# Interface mutations in a minibinder against a Zymomonas peroxiredoxin

The binder covers a stretch of β-strand on the target, together with parts of a neighbouring helix and nearby loops. The target is a putative peroxiredoxin (bacterioferritin comigratory protein) from Zymomonas, and the binder is a 63-residue minibinder.

Target sequence: MALSKKFILKSKIIAALLTLGLANIALRPSSAKATLSSGFHAPPFKVSGITMGQPFHFDLDQMLKNGPVVLYFSSESPDFACSREAEPLIKSASELRLYGAFLIAFSVIKNSMPFTTGCRSRLPVAIADTSVTRLYALNNPLSPQNNTTYVIAPDRRILLTYVSSDTDSHMIKALEVIKNWQKNQKIKR

Starting binder sequence: MIKIKIIYIKKEPNEEIIFYEEQDEEGEIYFNKLKVTEKDGAEEEVLTFLPKKEFLKQMKKAM

Predicted structure:
């Protein structure tokens, strides 16, 4: 037990570092990060959206049964689905489907209308209302220049949290994470 | 209750890597690498689940 006193002190120090380390990451100033951290479980939700000019119903838990899900949150109105911002998203959506992943984009603007005149984009788009923005820690308006991407594994674990004003980088990061995740799944089997 | 045991934290000016073990409520044990990066105005957090051997290997390399 004398050796166990020393060992117990080391164990308490390690436990304190574990708590402080995760607490520090989890307690980082939310003004710098208005997002959910990777490693947490993505909250389930359901929304209605539009793709190809047609309404569709999105249910996160149901989509995750088919593979990873990529959530892209934009500060632009839903009309971005027919803008040049959407071109890399649409291209990436096809590549993501090859890896079993589903991409859906969201407009975070509270007063946005989900339907756009003359826009029949292939990109699935919905409005992130208060129920979604609270769940995903997007209660404050996004910075006009920043978008947020989450990659969610089928078990609802958040694999990627990415915030950037560079619209082209979001899908590059999402693809990289999903490819690595699939590689590690084969090892875990 | 989820149980978390942080094994090693590598801190760089623009990057933090946390190696930790996690046991979920079902008792399943995960060997996790959480990489947090801030570069060129972008913020990135990536969680990787690793086999135990690869977890130890990458952690030793980071040390």
């Amino acid at each position: 037990m004398a050796l166990s006193k020393k060992f117990i002190l080391k164990s308490k120090i390690i436990a304190a570092l574990l708590t402080l380390g995760l607490a520090n990451i989890a307690l980082r100033p939310s003004s710098a990060k208005a997002t959910l951290s990777s490693g947490f479980h993505a909250p389930p939700f359901k929304v209605s959206g539009i793709t190809m000019g047609q309404p569709f119903h999105f249910d996160l838990d149901q989509m995750l049964k088919n593979g990873p899900v990529v959530l892209y949150f934009s500060s632009e109105s839903p009309d971005f689905a027919c803008s040049r911002e959407a071109e890399p998203l649409i291209k990436s959506a096809s590549e993501l489907r090859l890896y079993g992943a589903f991409l859906i984009a969201f407009s975070v603007i509270k007063n946005s209308m989900p339907f756009t005149t003359g826009c029949r984009s292939r990109l699935p788009v919905a409005i992130a209302d208060t129920s979604v923005t609270r769940l995903y820690a997007l209660n404050n308006p996004l910075s006009p220049q920043n978008n947020t991407t989450y990659v969610i594994a089928p078990d609802r674990r958040i694999l990627l949290t990415y915030v950037s004003s560079d619209t082209d980088s979001h899908m590059i990061k999402a693809l990289e994470v999903i490819k690595n995740w699939q590689k590690n799944q084969k090892i875990k089997r | 209750m989820i149980k978390i045991k942080i094994i090693y934290i590598k801190k760089e000016p623009n990057e933090e890597i946390i190696f930790y073990e996690e046991q979920d409520e079902e008792g399943e044990i995960y060997f996790n690498k959480l990489k947090v990066t801030e570069k060129d105005g972008a913020e990135e957090e990536v969680l990787t689940f690793l086999p135990k051997k690869e977890f130890l290997k990458q952690m030793k390399k980071a040390m």

In the starting model, the binder's fourth strand pairs with the target strand through backbone hydrogen bonds from binder Glu43, Glu45 and Leu47 to target Val163, Thr161 and Leu159, respectively. All structures and binding effects described here are computed predictions, not experimental measurements. Each candidate is made from and compared with the parent, the best design up to that point.

## E45D

Binder Glu45 forms a salt bridge with target Lys33, rests against Ser37 and hydrogen-bonds with Ser38. Shortening it to aspartate leaves predicted affinity about the same, and the parent is retained. In a shifted pose, Asp45 keeps its backbone bonds to target Ser38 and Thr161 but loses the other contacts, which suggests that the salt bridge contributes little.

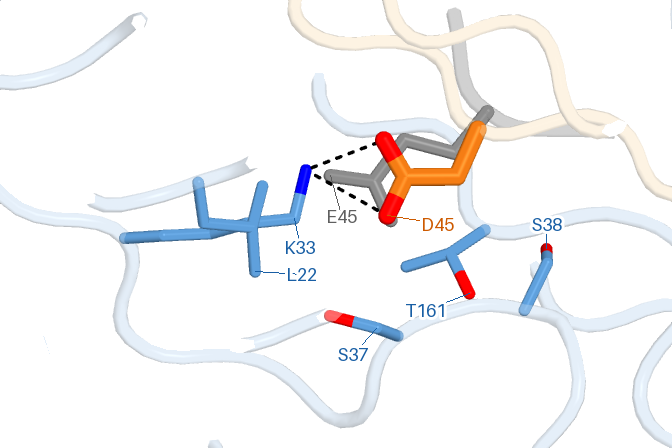
E45D near target Lys33, Ser37, Ser38 and Thr161, with the old side chain in gray, the new one in orange and target residues in blue. Throughout, dashed lines are the polar contacts of just the one model drawn; the discussion ignores those that don't recur across predictions.

## E22I

Glu22, on the binder's second strand, forms a salt bridge with target Arg157. With isoleucine in its place, the candidate is predicted to bind far worse and is set aside. The model cannot place the binder reliably. A branched hydrocarbon offers arginine no counter-charge, so loss of the ion pair is a plausible cause.

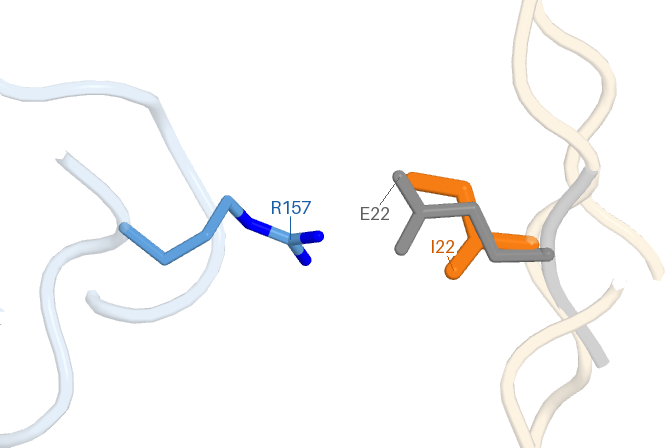
E22I beside target Arg157, with the variant laid onto the parent's pose.

## A42G/T48Y

On the binder's fourth strand, Ala42 lies against target Tyr162, while Thr48 only grazes target Asn184. The modelled interface deteriorates sharply when they become glycine and tyrosine, and neither mutation is kept. No dependable pose emerges. Glycine may loosen the strand, or tyrosine may be too bulky, but their effects cannot be separated.

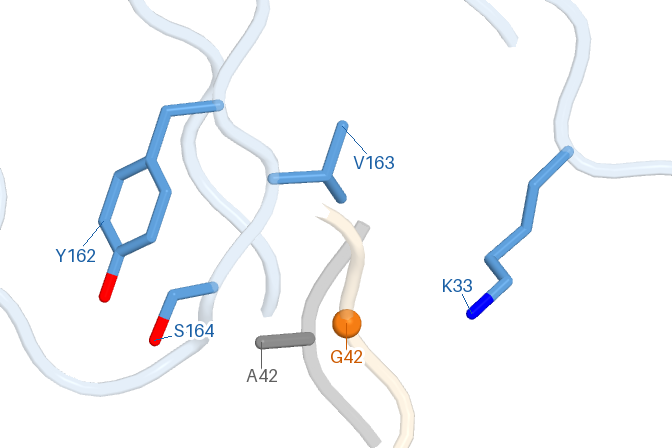
A42G with target Lys33, Tyr162, Val163 and Ser164.

## I6V

Ile6, on the binder's first strand, contacts target Leu18. Valine, one carbon smaller, is predicted to be harmless but brings no gain, so the parent stands. The pose shifts, leaving Val6 in marginal contact with target Gly21 and bringing binder Leu47 against target Leu159. Packing gained in one place may offset packing lost in the other.

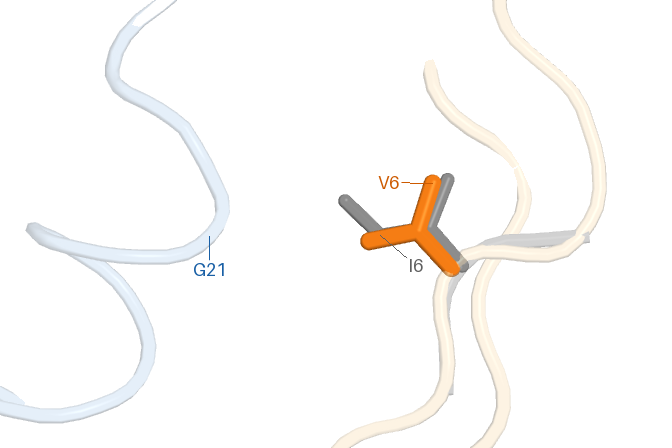
I6V near target Gly21, with the old binder laid onto the new pose.

## E43R

Binder Glu43 lies against target Lys33 and pairs through its backbone with Val163. When arginine reverses its charge, predicted affinity is higher, and this candidate becomes the parent.

Arg43 keeps the backbone bond but sits near target Arg28, a like charge, so its own contacts do not explain the gain. The benefit may come from the accompanying shift in pose, in which binder Glu38 hydrogen-bonds to target Ser31 and binder Glu45 settles against target Thr161.

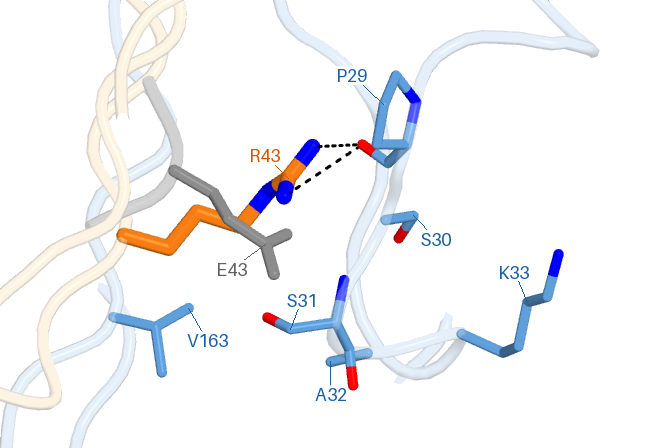
E43R with target Pro29, Ser30, Ser31, Lys33 and Val163.

## E45Y

In the new parent, binder Glu45 hydrogen-bonds with target Ser38 and both pairs with and leans on Thr161. Tyrosine at this position is far inferior by the score and is not carried forward. Its contacts are unknown because the binder's placement is uncertain. Since the smaller aspartate is tolerated, the site probably either lacks room for an aromatic ring or prefers an acid.

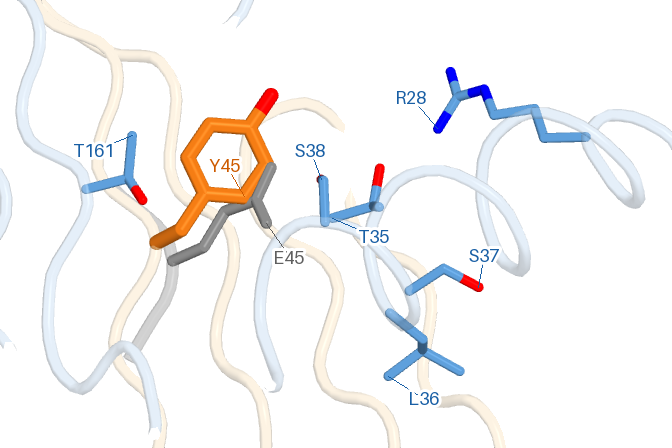
E45Y with target Arg28, Leu36, Ser37, Ser38 and Thr161.

## L47F

Binder Leu47 touches target Gly39 and Leu159 and shares a backbone hydrogen bond with the latter. The modelled interface improves with phenylalanine, and L47F joins E43R in the parent.

Phe47 preserves those contacts and also reaches target Ser38 and Arg157. The broad ring probably fills the space between the target's loop and strand more fully than leucine does. The pose shifts, and the gain comes despite loss of the bond between binder Glu38 and target Ser31.

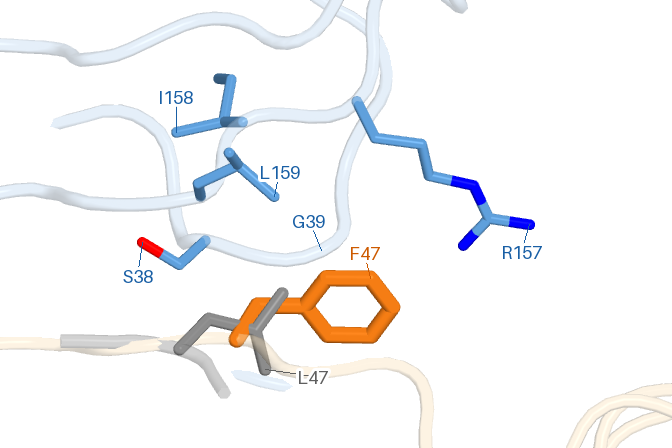
L47F with target Ser38, Gly39, Arg157, Ile158 and Leu159.

## E38M

Glu38, on the binder's third strand, now hydrogen-bonds to target Ser30. The methionine candidate is predicted to bind about as well as the parent, which stays in place. Met38 has no stable contact with the target, while a change in pose brings binder Ala42 against target Tyr162. The hydrogen bond appears dispensable, as bonds to loop serines can be when water offers a substitute.

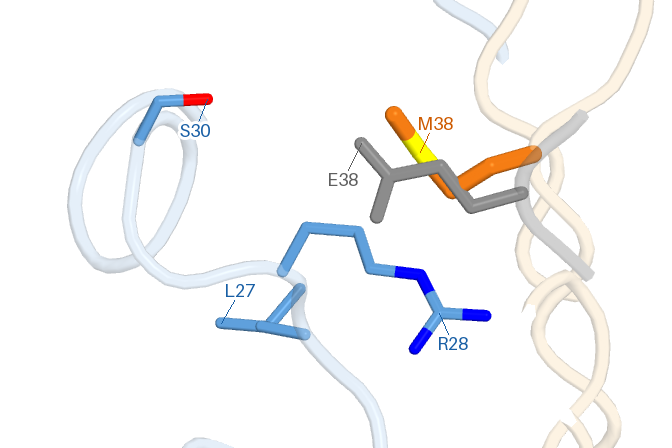
E38M with target Leu27, Arg28 and Ser30.

## E44Q

Binder Glu44 lies against target Tyr162 and Lys173 and forms a salt bridge with the lysine, but is also close to the like-charged Glu176. Changing it to neutral glutamine makes little difference to predicted affinity and is not adopted. In a shifted pose, Gln44 touches target Leu160, Tyr162 and Lys173 and hydrogen-bonds to the lysine, while binder Glu16 meets target Ile25. Removing the charge ends both an attraction and a repulsion, which may roughly cancel.

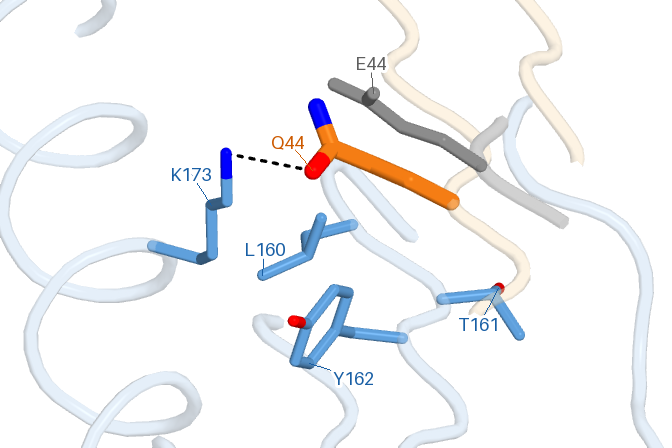
E44Q with target Leu160, Thr161, Tyr162 and Lys173.

## I9V/F47E

Ile9, on the binder's first strand, makes only glancing contact with target Ile25, whereas binder Phe47 sits among target Ser38, Gly39, Arg157 and Leu159. Together, the mutations are predicted to be very harmful, and both are dropped. The complex has no reliable arrangement. Putting a carboxylate where a nonpolar ring was packed is the likelier cause, given the cost of removing water from a charge, although neither mutation is tested alone.

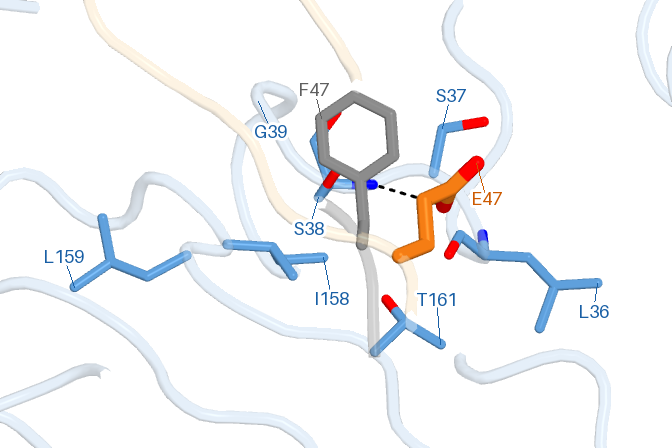
F47E with target Ser38, Gly39, Ile158 and Leu159.

## E26K/F49D

Binder Glu26 is a loop residue with no persistent target contact, and Phe49, on the fourth strand, rests against target Arg157. With lysine and aspartate at these positions, the candidate is predicted to bind better, and both mutations pass into the parent.

Lys26 also lacks a steady partner, while Asp49 forms a salt bridge with Lys188 on the target helix. As the pose shifts, binder Ile9 and Lys11 meet target Leu22, and binder Glu16 meets target Ile25. This wider coverage of the target loop may contribute, but the gain cannot be assigned to either mutation alone.

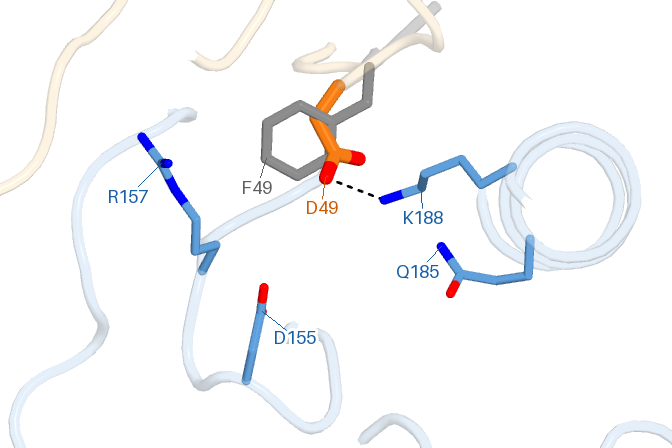
F49D with target Asp155, Arg157, Gln185 and Lys188.

## R43W/E44L

Binder Arg43, still near target Arg28, now hydrogen-bonds to the backbone of target Ile25 as well as pairing with Val163. Binder Glu44 retains its contacts with target Tyr162 and Lys173. Predicted affinity is far lower with tryptophan and leucine here, so the parent is unchanged. No trustworthy pose is available. Adjacent hydrophobic residues may suit these charged surroundings poorly, or tryptophan may crowd the target loop; either mutation could be responsible.

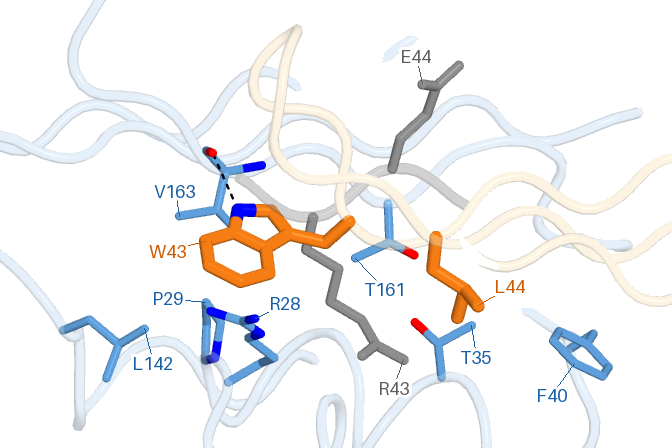
R43W/E44L with target Arg28, Pro29, Thr35, Phe40, Thr161 and Val163.

## E44S

This mutation replaces binder Glu44, which contacts target Tyr162 and Lys173 near Glu176, with a small polar residue. The candidate is level with the parent by the score and does not replace it. Ser44 touches only target Tyr162. As with glutamine, the result suggests that the salt bridge to Lys173 offers little net benefit with an acidic target residue so close.

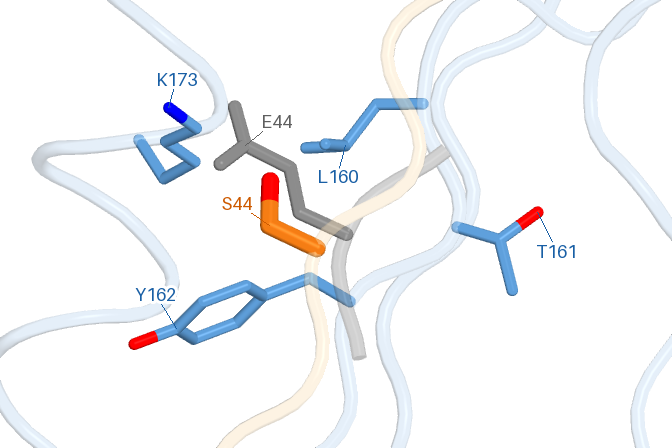
E44S with target Leu160, Thr161, Tyr162 and Lys173.

## P51L

Binder Pro51, in the loop after the fourth strand, only brushes target Ile187 and Lys188. Leucine makes the modelled interface deteriorate severely, and proline is retained. The binder can no longer be positioned with confidence. Such light contacts do not account for so large a loss, and proline's restricted backbone may instead help shape the end of the strand.

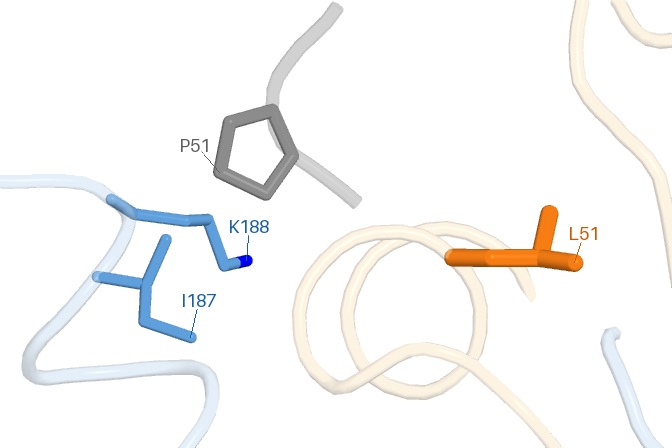
P51L near target Ile187 and Lys188, with the variant laid onto the parent's pose.

## D49S

Binder Asp49 forms the salt bridge with target Lys188. Its replacement by serine is predicted to be harmless, though not helpful, and the parent keeps aspartate. Ser49 makes no lasting target contact, so the salt bridge seems unnecessary. The earlier gain from E26K/F49D may therefore owe more to removal of phenylalanine, to Lys26 or to the altered pose.

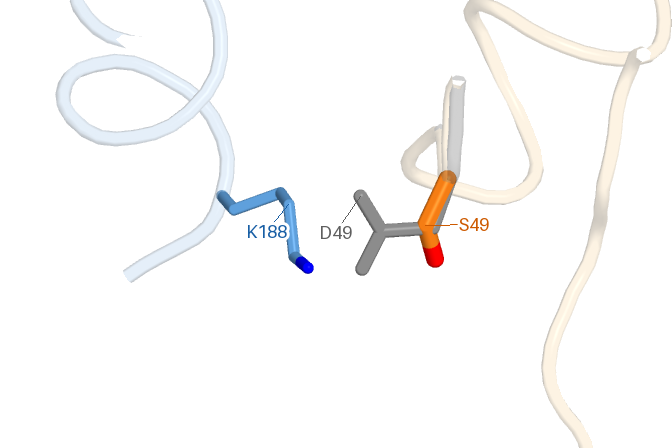
D49S near target Lys188, with the old binder laid onto the new pose.

## E26K/E43R/L47F/F49D

The best design overall carries E26K/E43R/L47F/F49D. It is predicted to bind far better than the starting design, and its interface is modelled with confidence.

Final binder sequence: MIKIKIIYIKKEPNEEIIFYEEQDEKGEIYFNKLKVTEKDGAREEVFTDLPKKEFLKQMKKAM

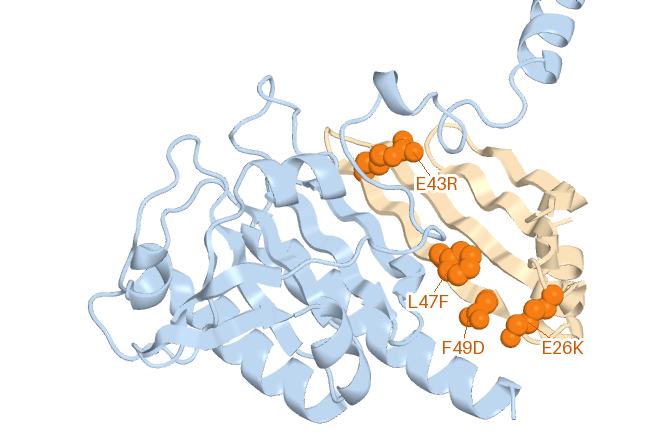
The whole final complex, with the target in pale blue, the binder in pale orange and the side chains that differ from the start as orange spheres.

## What the predictions favor

The predictions favor a binder strand whose backbone at positions 43, 45 and 47 pairs with target Val163, Thr161 and Leu159, with binder Val46 resting on target Val177. In the final model, binder Ile9, Lys11, Glu16 and Val36 also cover the target loop from Leu22 to Ala26.

The clearest side-chain preferences on the binder are phenylalanine over leucine at 47, between target Gly39 and Leu159, glutamate at 22, facing target Arg157, and proline at 51. Arginine is favored over glutamate at 43, possibly through its effect on the pose, and position 45 accepts either acid. Position 44 tolerates glutamine or serine, 49 does equally well with aspartate or serine, and 38 accepts methionine, so several modelled salt bridges and hydrogen bonds appear optional.

The predictions argue against isoleucine at 22, tyrosine at 45 and leucine at 51. They also disfavor A42G/T48Y, I9V/F47E and R43W/E44L as pairs, which suggests caution with glycine or new hydrophobic bulk at the pairing strand's small or polar positions, and with charge at 47.